Substitutions in a nanobody against a Bacillaceae thioesterase

Target, a thioesterase from Bacillaceae: METIFTLQTQKEDIDSLGHVNNCRYVKFLEDARVNWYEKCGLSLNDFQEMDIGTVVLKMEVLYLKEATLGDHLKVITRPEFLGNTSFVFKQDIYNQFDEHITDAKVTMVMFDTLLRKSIKVIDQFAQYFK

Starting nanobody, numbered sequentially along the chain: QVQLQESGGGLVQAGGSLRLSCAASGTTFEIYSMGWYRQAPGKEREFVATIFRKGRAVYADSVKGRFTISRDNAKNTVYLQMNSLKPEDTAVYYCAVQSLEDPTAQYWGQGTQVTVSS

Computed backbone of the complex, before any changes:
């Protein structure tokens, strides 16, 4: 399942040079992953009630082009690879001109917060990896 | 060695109901989750429903609102109440469990046939 998460850059995203701060791109990628989980039917509250979560094991990010205030960004999130306790997203950010802003691969681990153990990727997510 | 015994399968007309049961025996380990999966001829096995140790249940989109999973911890038994059955629900239904000791692995039953006629 591929999802599209849209946002418009705000003043708090912008550094003193008038460009989006590079840490904000990581936040945009995170928000898009939360949206992907919600499209699977699991809110952050559902994660808390189940005592499960995801943690980032590895993030590879290419900053291809700058974004500025008022840009309309699309964050595309798609399943890339399924392991036993880990899974990988491919995430890409495009601006309103369809220019490639950010290229990312994000490796997640499924985790039980009470047991403090990695667990098998839940079927709500695993079913979308081929 | 864990043994899983499914029961309750059979033939039912569309719109009907069935209740599947699965009992886990032969082990002293604690169960992390119990669930149901199904496999139709020529298709890959698919997730149906899972119930976690705290009682939270999760469902595949294709069965949400029609199927209800529950568990009886005293009997180490999981149930699947299947209502409003459709011919597309025809499959072999498998019970699966994850142990608390190793929640990265699953144990599988042998399956029970459910056939829904039109």

All structures and effects of substitutions were inferred from computer predictions, not measured.

Step 1 made F52->L in CDR2 and T104->R in CDR3. F52 had packed against the target's M50 and I122, while T104 lay against its T85 and made a backbone hydrogen bond to its N84. Predicted binding was weaker, and the starting design remained the incumbent. The variant had no reliable pose. Leucine may have covered less nonpolar surface than the ring, but the two substitutions could not be separated.

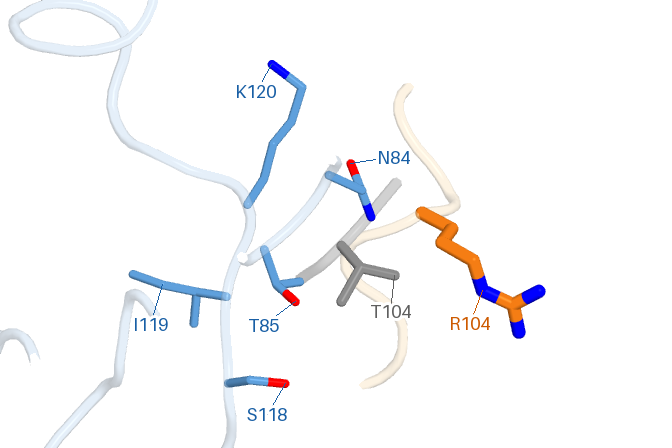
T104->R overlaid on the earlier pose near the target's N84, T85 and K120, with the old side chain gray, the new one orange and target residues blue. The close-ups each come from a single predicted structure, whose polar contacts are dashed; the text goes by what most predictions agree on, which may be fewer bonds.

Step 2 combined Y32->W in CDR1 with L100->I in CDR3. Y32 had hydrogen-bonded to the target's D112 and packed against D112, L115 and I119; L100 also rested on L115. The predicted effect was negative, and both were dropped. No dependable placement emerged, though losing the tyrosine hydroxyl beside an aspartate was one plausible cost.

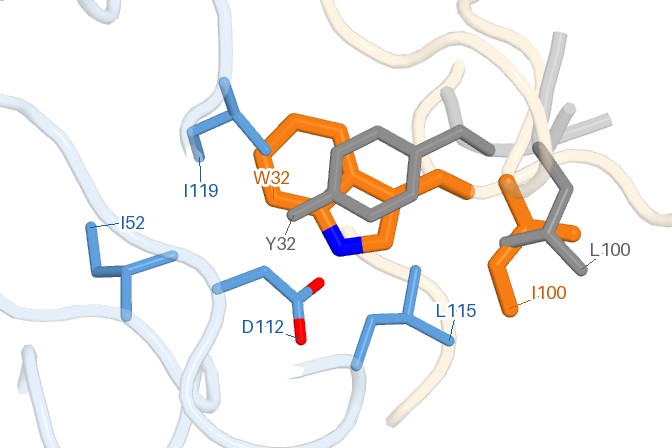
Y32->W and L100->I with the target's D112, L115 and I119.

Step 3 tested P103->Y alone. This CDR3 proline had sat against the target's I119 and formed a backbone-to-backbone hydrogen bond with its K120. The variant was predicted to bind more weakly and was discarded. Its position on the target was uncertain. Proline restricts the backbone, so the substitution may have loosened the loop, or the large ring may have fitted poorly.

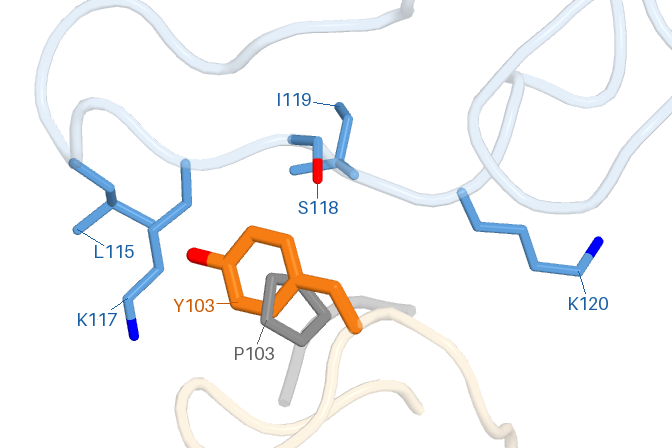
P103->Y overlaid on the earlier pose beside the target's I119 and K120.

Step 4 made F52->W and R56->K, both in CDR2. F52 had contacted the target's M50 and I122, and R56 had packed along its D46 and M50, forming a salt bridge with D46. Predicted binding was stronger, and this variant became the incumbent. Both new residues kept those contacts, and the binder's R53 gained a salt bridge to the target's D51. The larger ring may have covered the nonpolar patch better while lysine preserved the charge pair, but neither could be credited alone.

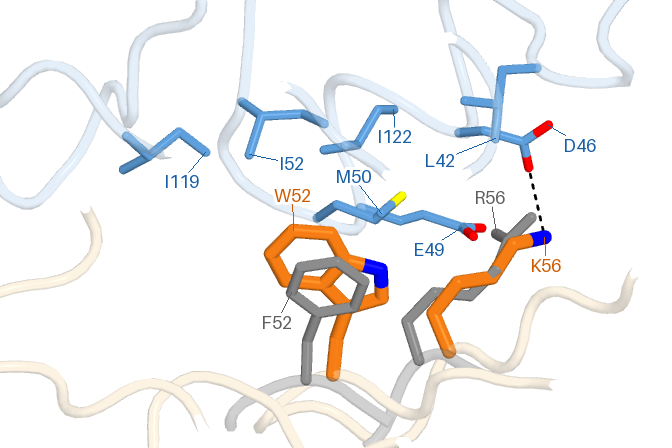
F52->W and R56->K with the target's D46, M50 and I122.

Step 5 introduced K54->Y in CDR2, where the lysine had formed a salt bridge with the target's D51. The predicted effect was negative, so K54 stayed. The tyrosine only grazed the target's E49, D51 and L114. The binder's R53 also lost its bridge to D51, although framework residue F47 gained packing on the target's Q127. In this pose, the substitution apparently gave up charge pairing without finding a surface for the ring.

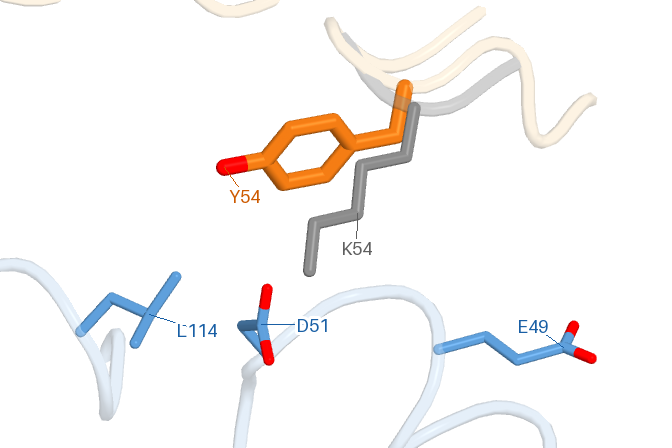
K54->Y near the target's E49, D51 and L114.

Step 6 paired V58->Y in CDR2 with Q106->E in CDR3. V58 had only brushed the target's L42 and Q124, and Q106 had lain against its K120. Predicted binding was essentially unchanged, and the incumbent stood. Y58 packed against the target's L42, M50 and Q124, and E106 added a salt bridge to K120. However, the binder's R53 lost its bridge to D51 and its K56 came off M50, which may have cancelled the gains.

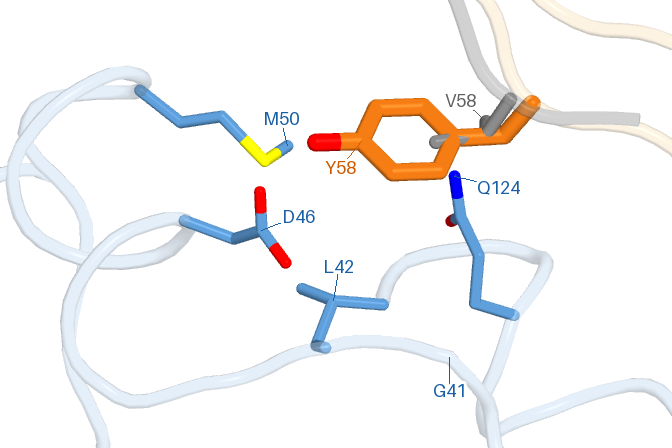
V58->Y among the target's L42, M50 and Q124.

Step 7 made Y59->A in CDR2 and E101->A in CDR3. Y59 had no persistent contact with the target, whereas E101 had a backbone hydrogen bond to the target's K117. The predicted effect was neutral, and neither was kept. The alanines made only glancing contact, A59 with the target's Q124 and A101 with K117. Neither original side chain seemed to contribute much in this pose.

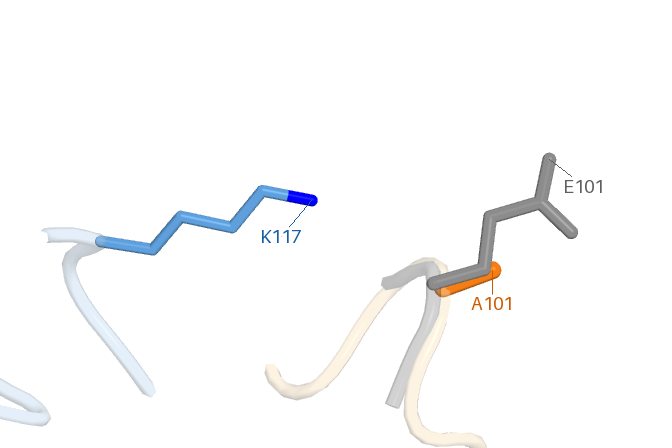
E101->A beside the target's K117.

Step 8 combined R53->Q in CDR2 with P103->I. R53 had formed salt bridges with the target's D51 and D112, and P103 had its packing on I119 and its backbone bond to K120. This variant was predicted to bind more weakly and was set aside. It adopted no trustworthy pose. The lost charge could have mattered, but step 3 had shown that replacing the proline could be costly by itself.

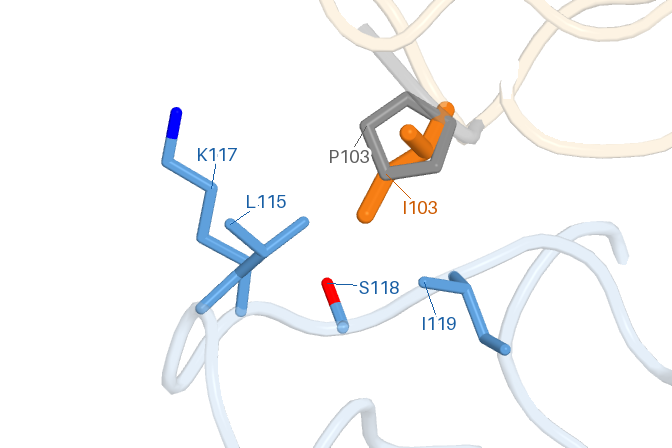
P103->I near the target's L115, K117 and I119.

Step 9 tried Y59->F and E101->D. Y59 had still lacked a steady partner, and E101 had retained its backbone hydrogen bond to the target's K117. Predicted binding stayed about level, leaving the incumbent in place. F59 found no lasting contact either, and D101 kept the bond, as might be expected of conservative changes at positions that had tolerated alanine.

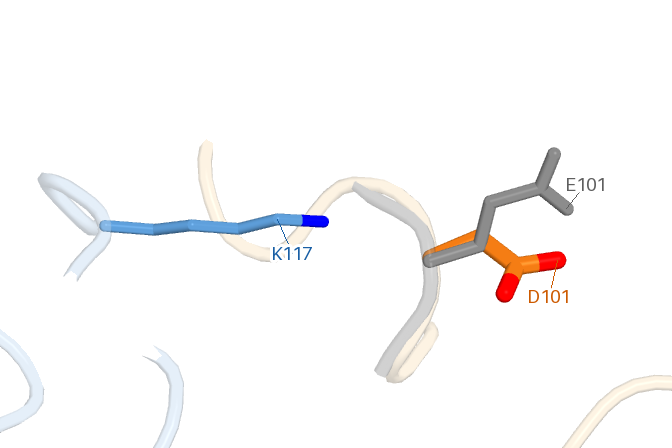
E101->D next to the target's K117.

Step 10 made V58->L alone, replacing the valine that had scarcely reached the target's L42 and Q124. The predicted effect was positive, and the variant took over as the incumbent. L58 packed against the target's M50 and Q124. Its extra length probably closed a gap, without the disturbance to neighbouring contacts that had accompanied the bulkier tyrosine in step 6.

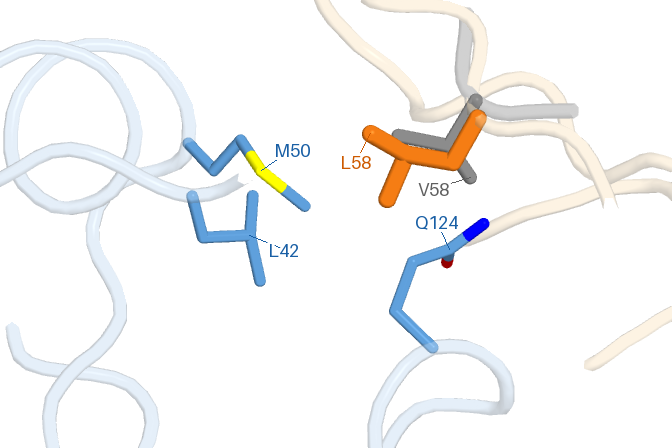
V58->L with the target's L42, M50 and Q124.

Step 11 made K54->W and K56->Y. K54 had been salt-bridged to the target's D51, and K56 to its D46, with additional packing on D46 and M50. Predicted binding was much weaker, and both lysines were retained. The variant could not be placed with confidence. Removing both positive charges facing this acidic stretch, while adding large rings, was a likely cause.

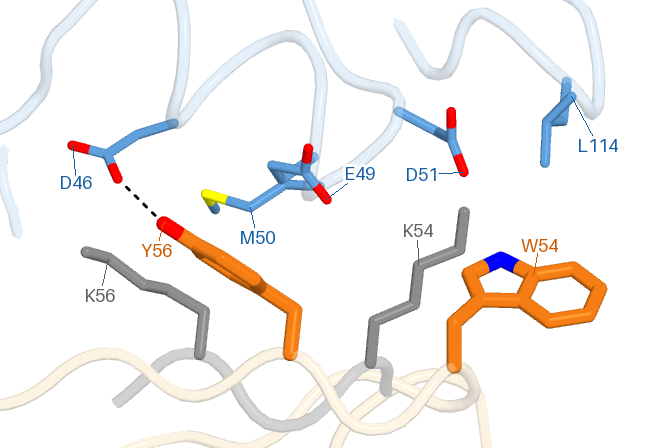
K54->W and K56->Y near the target's D46, E49, M50 and D51.

Step 12 paired R53->S with L100->Q. In the incumbent, R53 had a salt bridge to the target's D112 and L100 packed on its L115. The variant was predicted to bind about as tightly and was not adopted. S53 made no steady contact, while Q100 still lay against L115. The binder also lost Y32's packing on L115, L58's packing on M50 and T50's hydrogen bond to the target's D123. These losses did not explain the level outcome, but R53 appeared dispensable, which pointed toward the proline substitution in step 8.

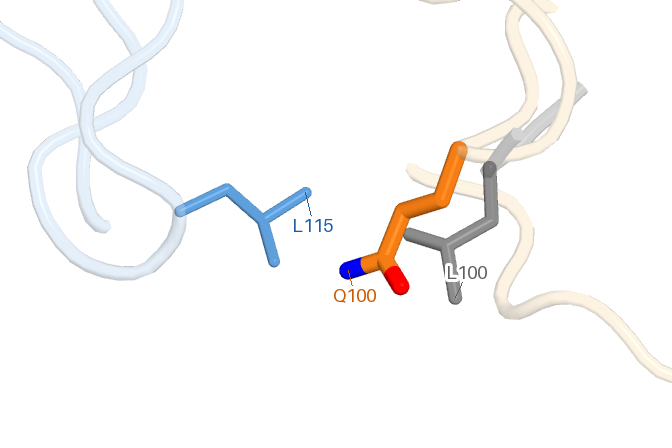
L100->Q against the target's L115.

Step 13 made Y32->K and W52->Y. Y32 had hydrogen-bonded to the target's D112 and packed on D112, L115 and I119, while W52 covered its M50, I119 and I122. The pair was predicted to bind more tightly and became the incumbent. K32 formed a salt bridge with D112 and a hydrogen bond to the M50 backbone, and Y52 packed only on M50.

Contacts shifted elsewhere too. The binder's K54 left the target's D51 for E49, K56 bonded to the backbone of the target's G41, and framework residue D61 made a backbone hydrogen bond to the target's Q127. The binder's F47 lost contact with Q124, and its T50 lost the bond to D123. A positive charge plausibly suited D112, but the gain belonged to the pair and the altered pose.

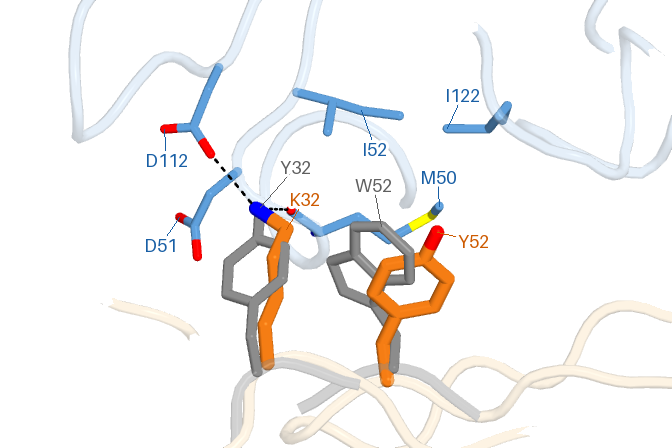
Y32->K and W52->Y near the target's M50, D112 and I122, with the old binder overlaid on the new pose.

Step 14 combined K56->M with Y59->R. K56 had bridged to the target's D46, bonded to its G41 backbone and packed on D46 and M50. Y59 by then had a backbone hydrogen bond to the target's Q124. The predicted effect was strongly negative, and the incumbent was kept. No credible pose was found. Methionine could not reproduce lysine's polar bonds, consistent with step 11, though the arginine may have contributed as well.

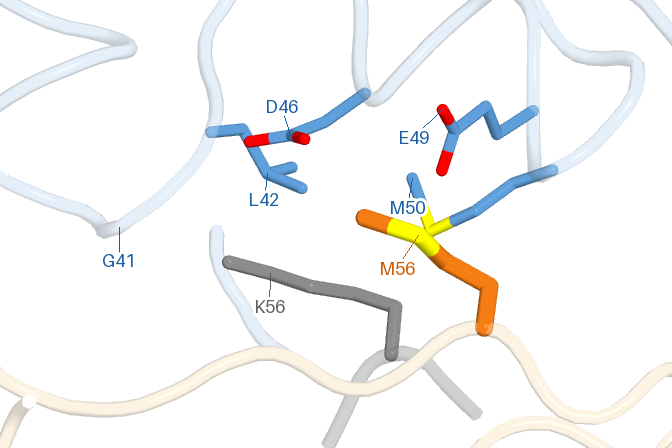
K56->M near the target's G41, D46 and M50.

Step 15 made K54->Y together with L100->E. K54 had been resting on the target's E49, and L100 only skimmed its L114 and L115. Predicted binding was stronger, and both substitutions passed into the new incumbent. Y54 hydrogen-bonded to the target's D46 and packed on E49 and M50. The binder's K32 gained packing on M50 and its Y59 a backbone bond to Q127, while R53 lost a bridge to D51. E100 sat near the like-charged D51, an arrangement that offered no evident benefit.

Unlike in step 5, the lysine at 54 had no salt bridge to lose and the tyrosine found partners. That probably explained the reversal, although the tyrosine was not tested alone in this background.

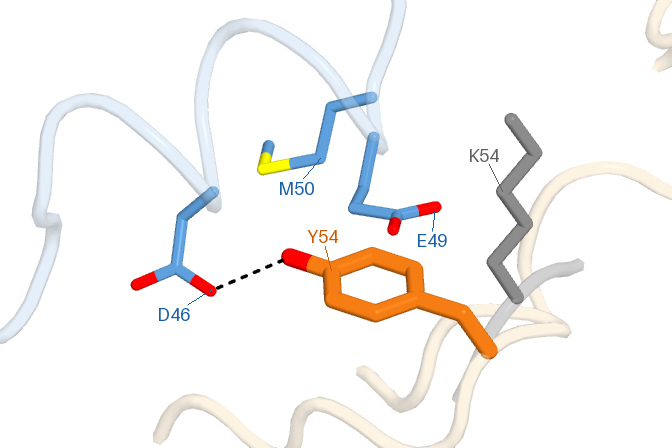
K54->Y with the target's D46, E49 and M50.

Step 16 made L58->I and Y59->K. L58 had packed on the target's L42 and Q124, and Y59 had backbone hydrogen bonds to its Q124 and Q127. The variant was predicted to bind far more weakly and was rejected. I58 kept Q124 but lost L42, and K59 was left only loosely near Q124 and Q127. Isoleucine, branched near the backbone like valine, may have lacked leucine's reach. A positive charge at 59 had also featured in step 14, so either substitution could have been responsible.

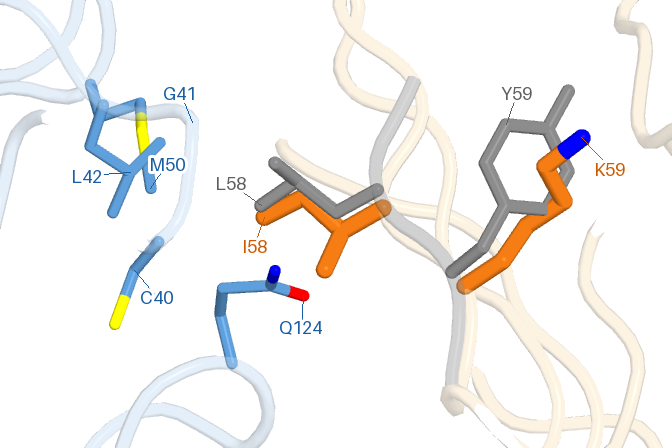
L58->I and Y59->K near the target's L42, M50 and Q124.

Step 17 paired Y52->F with P103->Y. Y52 had packed on the target's M50, and P103 on its D112, L115 and I119. The predicted effect was negative, and the incumbent was unchanged. F52 still contacted M50, but Y103 kept only I119, and the binder's K32 exchanged its salt bridge with D112 for one with D51. Given steps 3 and 8, losing the compact proline was the likelier cause.

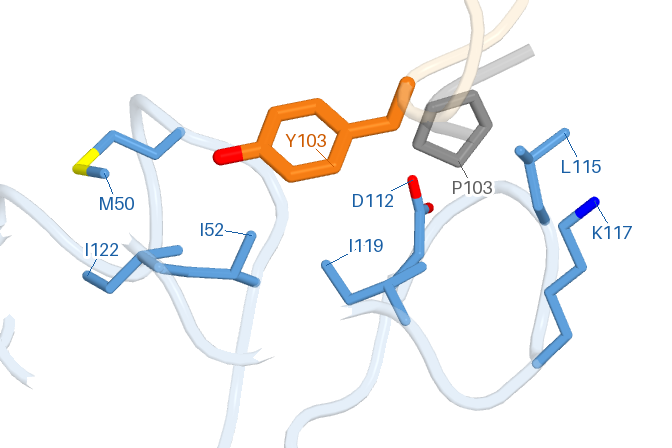
P103->Y near the target's D112, L115 and I119.

The best design overall came from step 15 and carried Y32->K, F52->Y, K54->Y, R56->K, V58->L and L100->E. It was predicted to bind much more tightly than the start, with moderate confidence in the modelled interface.

Final sequence: QVQLQESGGGLVQAGGSLRLSCAASGTTFEIKSMGWYRQAPGKEREFVATIYRYGKALYADSVKGRFTISRDNAKNTVYLQMNSLKPEDTAVYYCAVQSEEDPTAQYWGQGTQVTVSS

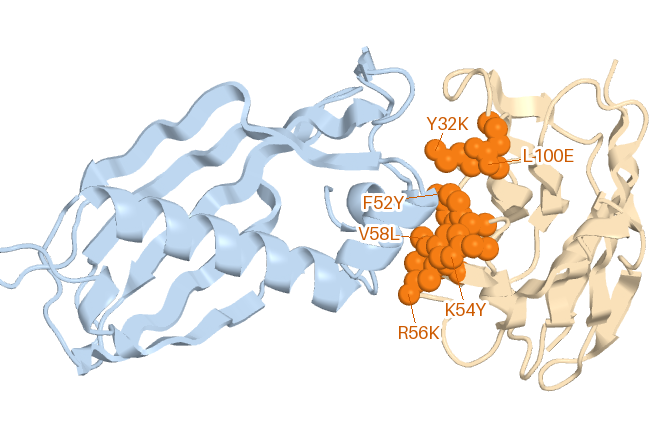
The final complex, with the target pale blue, the binder pale orange and side chains that differ from the start shown as orange spheres.

Against this target, the predictions favored a binder that surrounded M50 and met the nearby aspartates with positive charge. That meant lysines at binder positions 32 and 56, facing the target's D112 and D46, an aromatic ring at 52 on M50, and leucine at 58 against L42 and Q124. Tyrosine at 54 was favored only once it could reach D46, E49 and M50. The binder's P103 covered the target's L115 and I119, while Y37, F47, D61 and the backbone of Y59 held the helical stretch from D123 to Y128.

Binder positions 53, 100 and 101 appeared more tolerant, and extra contacts alone did not ensure stronger predicted binding. The predictions argued most directly against replacing P103. They also disfavored removing the charge at 56, placing one at 59, or using isoleucine at 58, although each of those was tried only alongside another substitution.